The target is a bacterial antibiotic biosynthesis monooxygenase.

Target sequence: MIHVTATAYIVKGRRQEFIREFNANIPNVLTEKGCIQYIPTVDLVSGIERQIPPEEDTVVIIEQWKTIEDLEKHLVAPHMLEYRERVKDLVRSAELRITTSQLNSENA

Starting nanobody, numbered sequentially along the chain: QVQLVESGGGLVQPRGSLRLSCAASGFDFRSYPMSWYRQAPGKEREMVSTIFAVTGSTNYSDSVKGRFTISRDNAKNTVYLHMNSLKPEDTAVYYCNAALFFESPWGQGTQVTVSS

Folding the sequences together gives this model.
């Protein structure tokens, strides 16, 4: 079980445009083998201490994939190539955190 | 800036061999799948081969299986396409592609011509 947190840093003022393009691609991604979760999120102003300061020009994508092989195949899917062309001028940079479940891990 | 630079194309006789190279920069090469595509005149660009980063597994189009081999060298940030038993129908511009999360940059292409 693979978890991905992908933070996209969006060109100022174009976040809703990015989210529109992202949402348009979600139906294609949800048909992929091993896709469990694929959700765009934005910072919520919660008031909870230790929350990293909310940012206006970011989108945090929450993903879950059965295997690393499924995630790798996702990256080269034809609809992903098309999606990336539509968003290439909207994203300034990105960061990824890729983690694996430790639920019921022997050394937890 | 992400850059992909192909090289190694040329004119070759049927049943000949070529090795294409794609030098990559501007991203964490070892983390992403790399692919070769080709485009013949008047045709759409088609996938030739992909090499995956973490698993190291490979995928080939049916038209090249058994004749072409994709490999990668993470120390040199380079992906290769070893082409054997070349046929006239392999004549095309060959493009390197990197499948990043938010963009899929392409190289400028290298021409492969297999004479009849």
């Amino acid at each position: 079980m693979i978890h991905v947190t992908a933070t996209a840093y969006i060109v100022k003022g174009r976040r809703q445009e990015f989210i529109r393009e992202f949402n348009a691609n979600i139906p294609n991604v949800l048909t992929e083998k091993g896709c469990i979760q694929y959700i765009p999120t934005v910072d919520l102003v919660s008031g909870i201490e230790r929350q990293i300061p909310p940012e206006e020009d970011t989108v945090v994508i929450i993903e879950q994939w059965k295997t690393i092989e499924d995630l790798e195949k996702h990256l080269v899917a034809p609809h992903m190539l098309e999606y990336r062309e539509r968003v290439k001028d909207l994203v300034r940079s990105a960061e990824l955190r890729i983690t694996t479940s430790q639920l019921n891990s022997e050394n937890a | 800036q992400v850059q992909l630079v192909e090289s190694g194309g040329g004119l070759v006789q049927p049943r000949g061999s070529l090795r294409l190279s794609c030098a990559a920069s501007g991203f964490d090469f070892r983390s992403y799948p790399m692919s070769w595509y080709r485009q013949a005149p008047g045709k759409e660009r088609e996938m030739v081969s992909t090499i995956f980063a973490v698993t190291g597994s490979t995928n080939y189009s049916d038209s090249v299986k058994g004749r072409f081999t994709i490999s990668r060298d993470n120390a040199k940030n380079t992906v290769y396409l070893h082409m054997n038993s070349l046929k006239p129908e392999d004549t095309a511009v060959y493009y390197c592609n990197a499948a990043l999360f938010f963009e899929s940059p392409w190289g400028q292409g290298t021409q492969v011509t297999v004479s009849s």

All structures and binding effects described here are computational predictions, not experimental measurements.

## Design 1: S35G+F102Y

The binder mutations modeled here are S35G+F102Y, and they appear to impair binding severely. In the starting design, which remains the incumbent, S35 of CDR1 only grazes target V76, while F102 of CDR3 sits among the nonpolar target residues A8, F18, I61, V91 and A94. The variant cannot be placed reliably on the target. A tyrosine hydroxyl may be costly to bury there, and glycine may loosen the fold, but their effects cannot be separated.

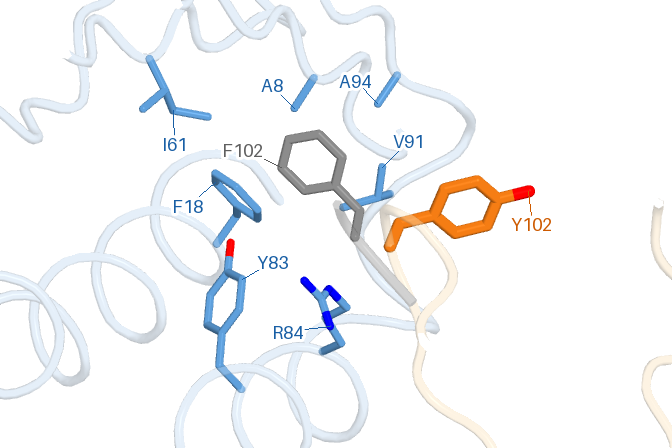
Close-up of F102Y near target F18, I61 and V91, with the old side chain gray, the new one orange and target residues blue. Only one of the repeated predictions is pictured each time, with dashes for its possible hydrogen bonds; the text goes by what most predictions agree on, which may be fewer bonds.

## Design 2: T55Y

T55Y, in CDR2, is a predicted setback and is not kept. Binder T55 rests against target E69 and hydrogen-bonds to target E72. Tyrosine gives up both interactions and lies against target I68 instead. The new hydrophobic contact apparently does not compensate for removing a small hydroxyl-bearing residue suited to this acidic stretch of helix.

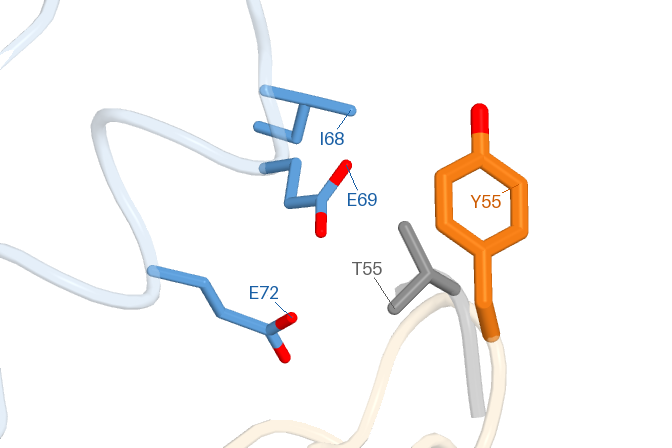
Close-up of T55Y with target I68, E69 and E72.

## Design 3: F102T

Following F102T, the target is expected to be bound less well than by the incumbent. Of the nonpolar target residues around the binder's phenylalanine, threonine reaches only V91, leaving A8, F18, I61 and A94 behind. The shorter, more polar side chain probably fills too little of this pocket, and F102 stays.

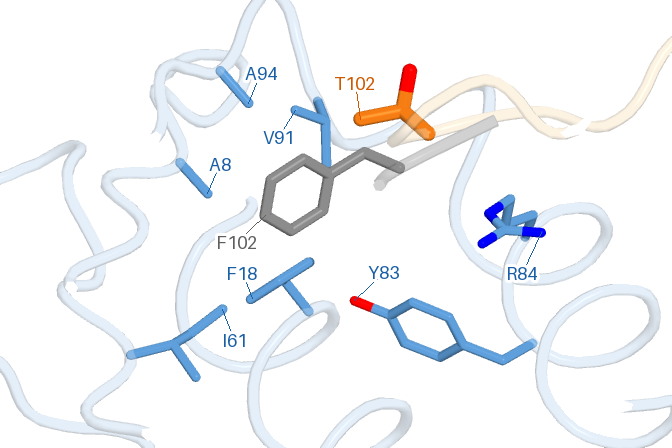
Close-up of F102T with target A8, F18, I61, V91 and A94.

## Design 4: F101Y+F102E

In the F101Y+F102E variant, predicted recognition of the target is much poorer. Binder F101 ordinarily lies against target L75 and L96, with its backbone hydrogen-bonded to target R84, and F102 occupies its nonpolar pocket. No dependable binding geometry emerges once the pair is replaced. Both mutations bring polar groups into hydrophobic surroundings, although this design cannot apportion the loss. Neither is retained.

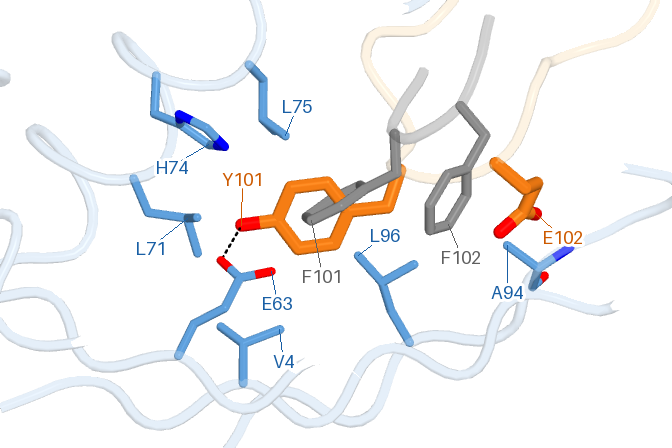
Close-up of F101Y+F102E with target L71, L75, A94 and L96.

## Design 5: L100F

The L100F variant is predicted to bind the target more tightly than the incumbent, and replaces it. This CDR3 position hydrogen-bonds to target R84 through its backbone both before and after the mutation, so the contacts do not explain the gain. One possibility is that the larger ring steadies the loop that presents binder F101 and F102.

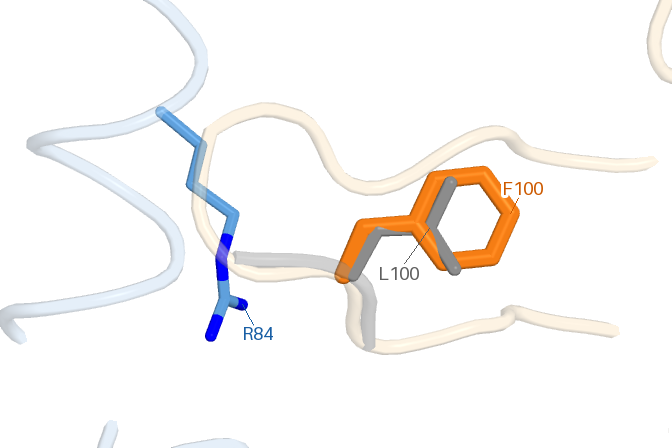
Close-up of L100F with target R84.

## Design 6: F101S

When F101S is modeled, it appears to weaken binding greatly. In the incumbent, binder F101 contacts target V4, L75 and L96, spanning the hydrophobic surface between a helix and the strands. With serine, the complex has no well-defined arrangement, plausibly because so small and polar a side chain cannot cover that surface. The mutation is discarded.

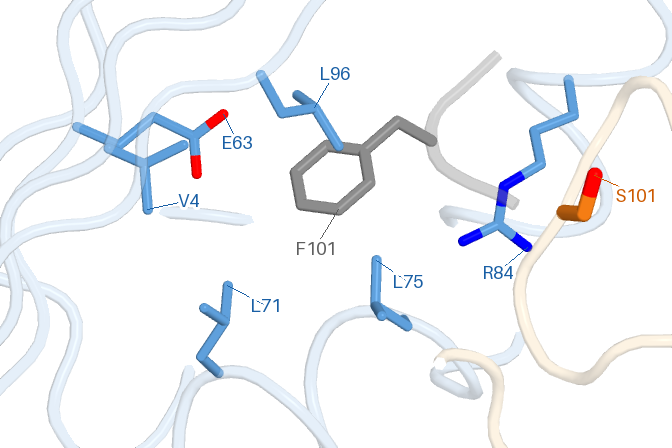
Close-up of F101S, with the variant laid onto the earlier design's pose, showing target V4, L75 and L96.

## Design 7: F100Y

F100Y amounts to a large predicted setback, and F100 is retained. The incumbent uses the backbone of this residue to hydrogen-bond to target R84, whereas the tyrosine variant finds no reliable placement. That backbone contact does not account for such sensitivity to one hydroxyl. Since leucine and phenylalanine are both accommodated, the position may need a wholly nonpolar side chain.

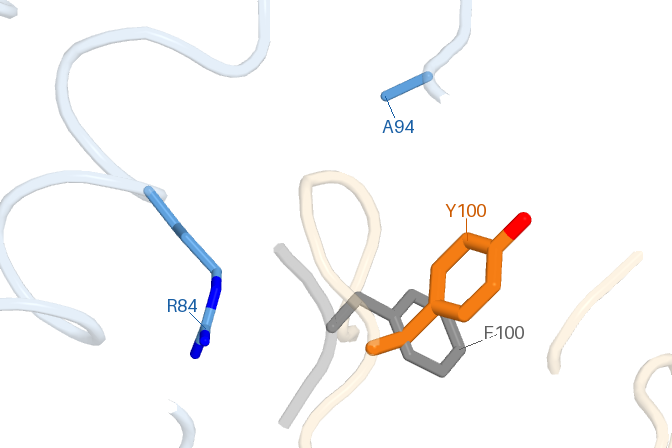
Close-up of F100Y with target R84 and A94.

## Design 8: F102E

After F102E, the target is expected to be bound far less well than by the incumbent, which stands. The binder ring that contacts target A8, F18, I61, V91 and A94 becomes a carboxylate, and the prediction no longer settles on a binding mode. Burying a charge among these residues is probably prohibitive. This mutation could have sufficed for the loss in design 4, so the effect of F101Y remains unknown.

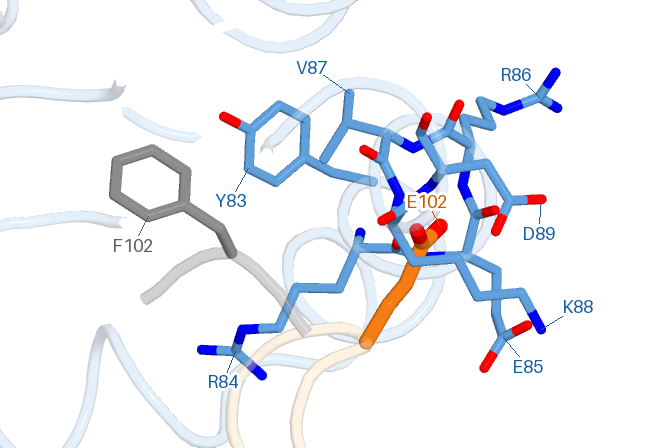
Close-up of F102E, with the variant laid onto the earlier design's pose, showing target Y83, R84, E85 and V87.

## Design 9: F102M

With F102M, computed recognition of the target is much poorer, and the incumbent is unchanged. Methionine is hydrophobic and fairly large, yet it yields no trustworthy complex in place of the binder phenylalanine that contacts target F18, I61 and their neighbors. Hydrophobicity alone therefore seems insufficient. The pocket may favor a flat, rigid ring over a flexible chain.

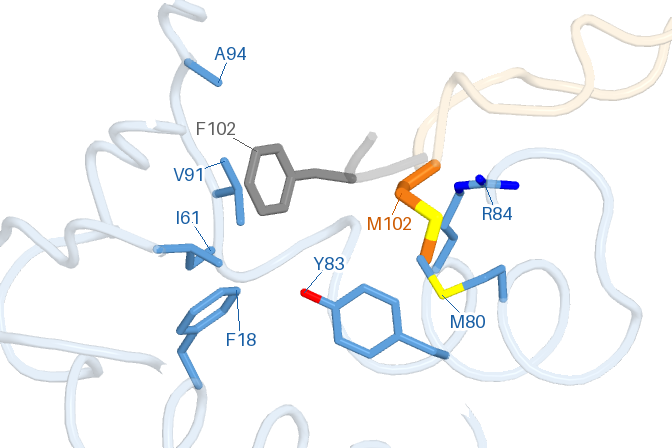
Close-up of F102M, with the variant laid onto the earlier design's pose, showing target F18, I61 and V91.

## Design 10: F101I+F102M

The F101I+F102M variant is predicted to bind far less tightly than the incumbent and is dropped. It removes both the binder ring on target V4, L75 and L96 and the ring in the adjoining pocket, leaving the nanobody's position uncertain. F102M alone has a similar outcome, so the design shows only that isoleucine at 101 does not rescue it.

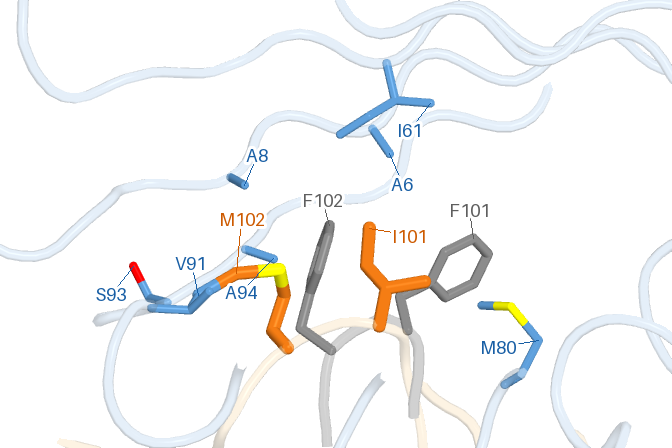
Close-up of F101I+F102M with target A6, A8, I61, V91 and A94.

## Design 11: F101L

Modeling F101L indicates strongly impaired binding, so F101 stays. The binder's leucine contacts target L96 and makes a backbone hydrogen bond to target R84, but lacks the contacts that phenylalanine has with target V4 and L75. Binder F102 picks up target Y83 and V87, suggesting that the loop shifts. Leucine seems too small to bridge helix and strands, and the new contacts do not make up for it.

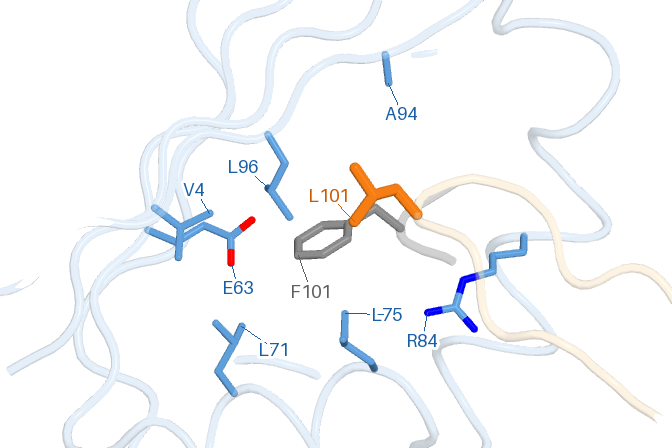
Close-up of F101L with target V4, L75, R84 and L96.

## Design 12: P33D

For P33D, in CDR1, the prediction is a major setback. Binder P33 lies against L75 and V76 on a target helix, and with aspartate no convincing complex forms. A negative charge is probably ill suited to these nonpolar residues and may also be repelled by nearby target E72. The mutation is not carried forward.

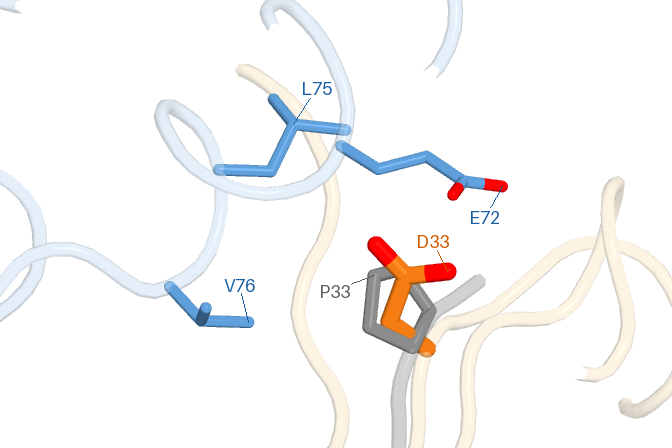
Close-up of P33D with target E72, L75 and V76.

## Design 13: P33I

Following P33I, the target is expected to be bound better, and this variant becomes the incumbent. Isoleucine keeps proline's contacts with target L75 and V76 and extends to target E72. CDR3 also adjusts: binder F100 gains target L96 and binder F101 gains target I98, while binder A99 loses target L75 and binder F102 loses target F18 and V91. A larger nonpolar side chain plausibly covers the helix more fully, though the resettled loop may contribute too.

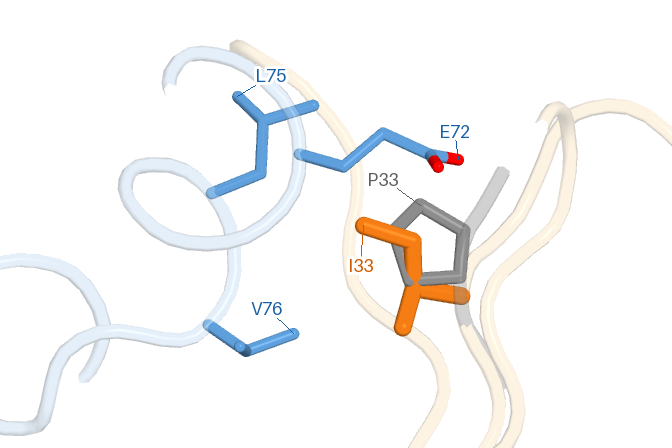
Close-up of P33I with target E72, L75 and V76.

## Design 14: T50V+F102V

In the T50V+F102V variant, modeled recognition is far poorer, and neither mutation is kept. In the incumbent, T50 of CDR2 only brushes target V76, whereas binder F102 contacts target A6, A8, I61 and A94. The double mutant has no dependable position on the target. Earlier results make loss of the ring the likelier cause, but T50V is not examined alone.

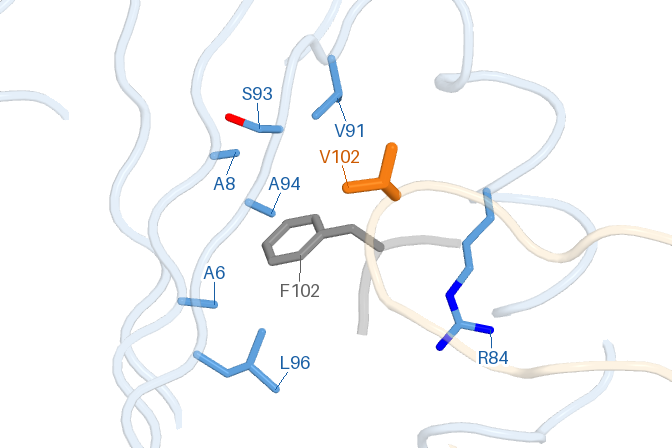
Close-up of F102V with target A6, A8, A94 and L96.

## Design 15: S104D

The S104D variant is predicted to bind about as tightly as the incumbent. At this CDR3 position, serine hydrogen-bonds to target R84; aspartate forms a salt bridge with it and lies against both that arginine and target L81. The cost of stripping water from the charges may offset their attraction. With no clear advantage, the mutation is not adopted.

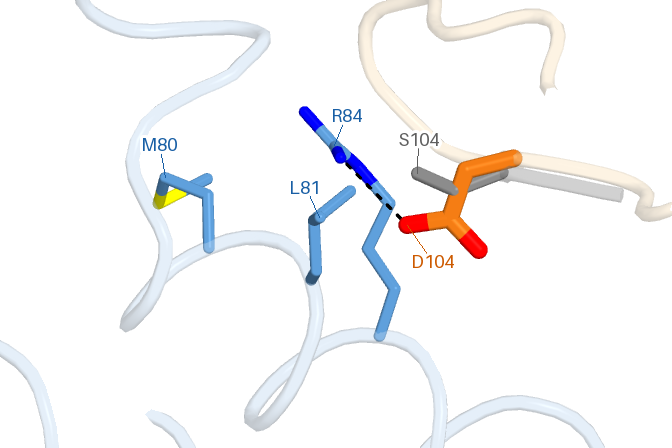
Close-up of S104D with target M80, L81 and R84.

## Design 16: F52Y+E103D

The pair modeled here is F52Y+E103D, and it appears to enhance binding, giving a new incumbent. In CDR2, Y52 contacts target E72, K73 and V76 just as phenylalanine does. In CDR3, D103, like the glutamate it replaces, has only marginal contact with target R84. Binder F102 loses target A8 and I61. These contacts do not explain the gain. A hydroxyl may suit the charged surroundings of position 52, but neither mutation can be credited individually.

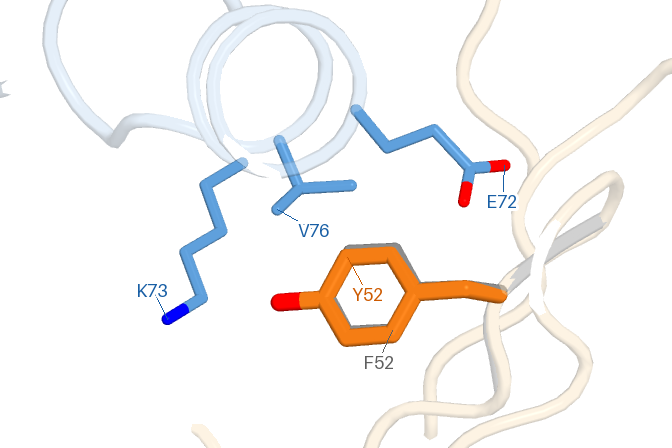
Close-up of F52Y with target E72, K73 and V76.

## Design 17: Y52S+A53Y

Y52S+A53Y is computed to be a substantial setback and is not retained. Binder S52 hydrogen-bonds to target E72 but forfeits the ring's packing against target E72, K73 and V76. Binder Y53 makes no persistent target contact, whereas alanine bonds to E72 through its backbone. Binder V54 also loses its packing against target I68 and E72 and its backbone bond to the latter. Together, the mutations appear to unseat the tip of CDR2 from the helix.

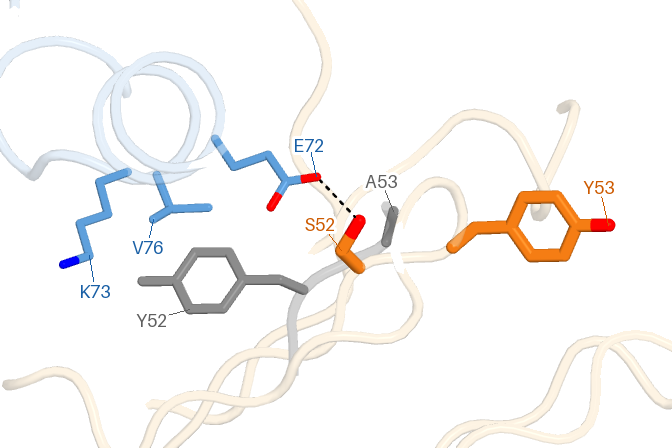
Close-up of Y52S+A53Y with target E72, K73 and V76.

## Design 18: F101L

Following F101L in the present background, the target is expected to be bound far less well than by the incumbent, which is kept. Binder F101 now contacts target L71, L75, L96 and I98. Leucine retains only L96, along with the backbone hydrogen bond to target R84. Binder F102 regains target A8, F18 and I61, but, as in design 11, additional contacts there apparently cannot replace the ring at 101.

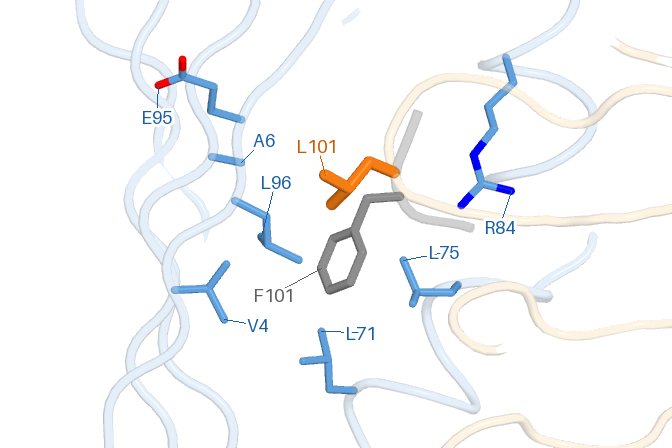
Close-up of F101L with target L71, L75, R84 and L96.

## Final design and target preferences

The best design overall is design 16, carrying P33I+F52Y+L100F+E103D. It has a confidently modeled interface and is predicted to bind far better than the starting nanobody.

Final sequence: QVQLVESGGGLVQPRGSLRLSCAASGFDFRSYIMSWYRQAPGKEREMVSTIYAVTGSTNYSDSVKGRFTISRDNAKNTVYLHMNSLKPEDTAVYYCNAAFFFDSPWGQGTQVTVSS

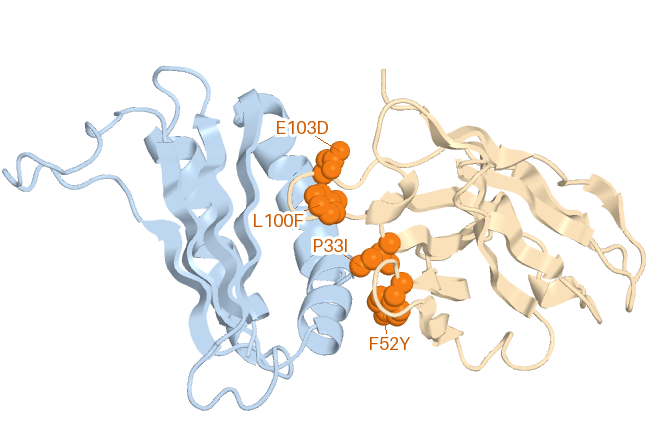
The whole final complex, with the target pale blue, the binder pale orange and side chains that differ from the start shown as orange spheres.

The predictions favor three consecutive phenylalanines in the binder's CDR3. F100 contacts target L96, F101 spans target L71, L75, L96 and I98, and F102 lies on target A6, A94 and L96. The partners of F102 vary between designs, yet every variant lacking it fares worse. Target R84 takes hydrogen bonds from the backbone of binder F100 and F101 and from binder S104, where a salt bridge offers no evident benefit.

Along the target helix, the predictions favor a nonpolar side chain at binder position 33, preferably isoleucine, against L75 and V76. They also favor a ring at binder position 52, with tyrosine carried forward together with D103. A compact CDR2 tip of A53, V54 and T55 completes the interface, hydrogen-bonding to target E72.

The changes predicted to weaken binding are charge at binder positions 33 or 102, smaller or nonaromatic side chains at 101 or 102, and tyrosine at 55 or 100. Removing the ring at 52 while enlarging 53 is likewise best avoided.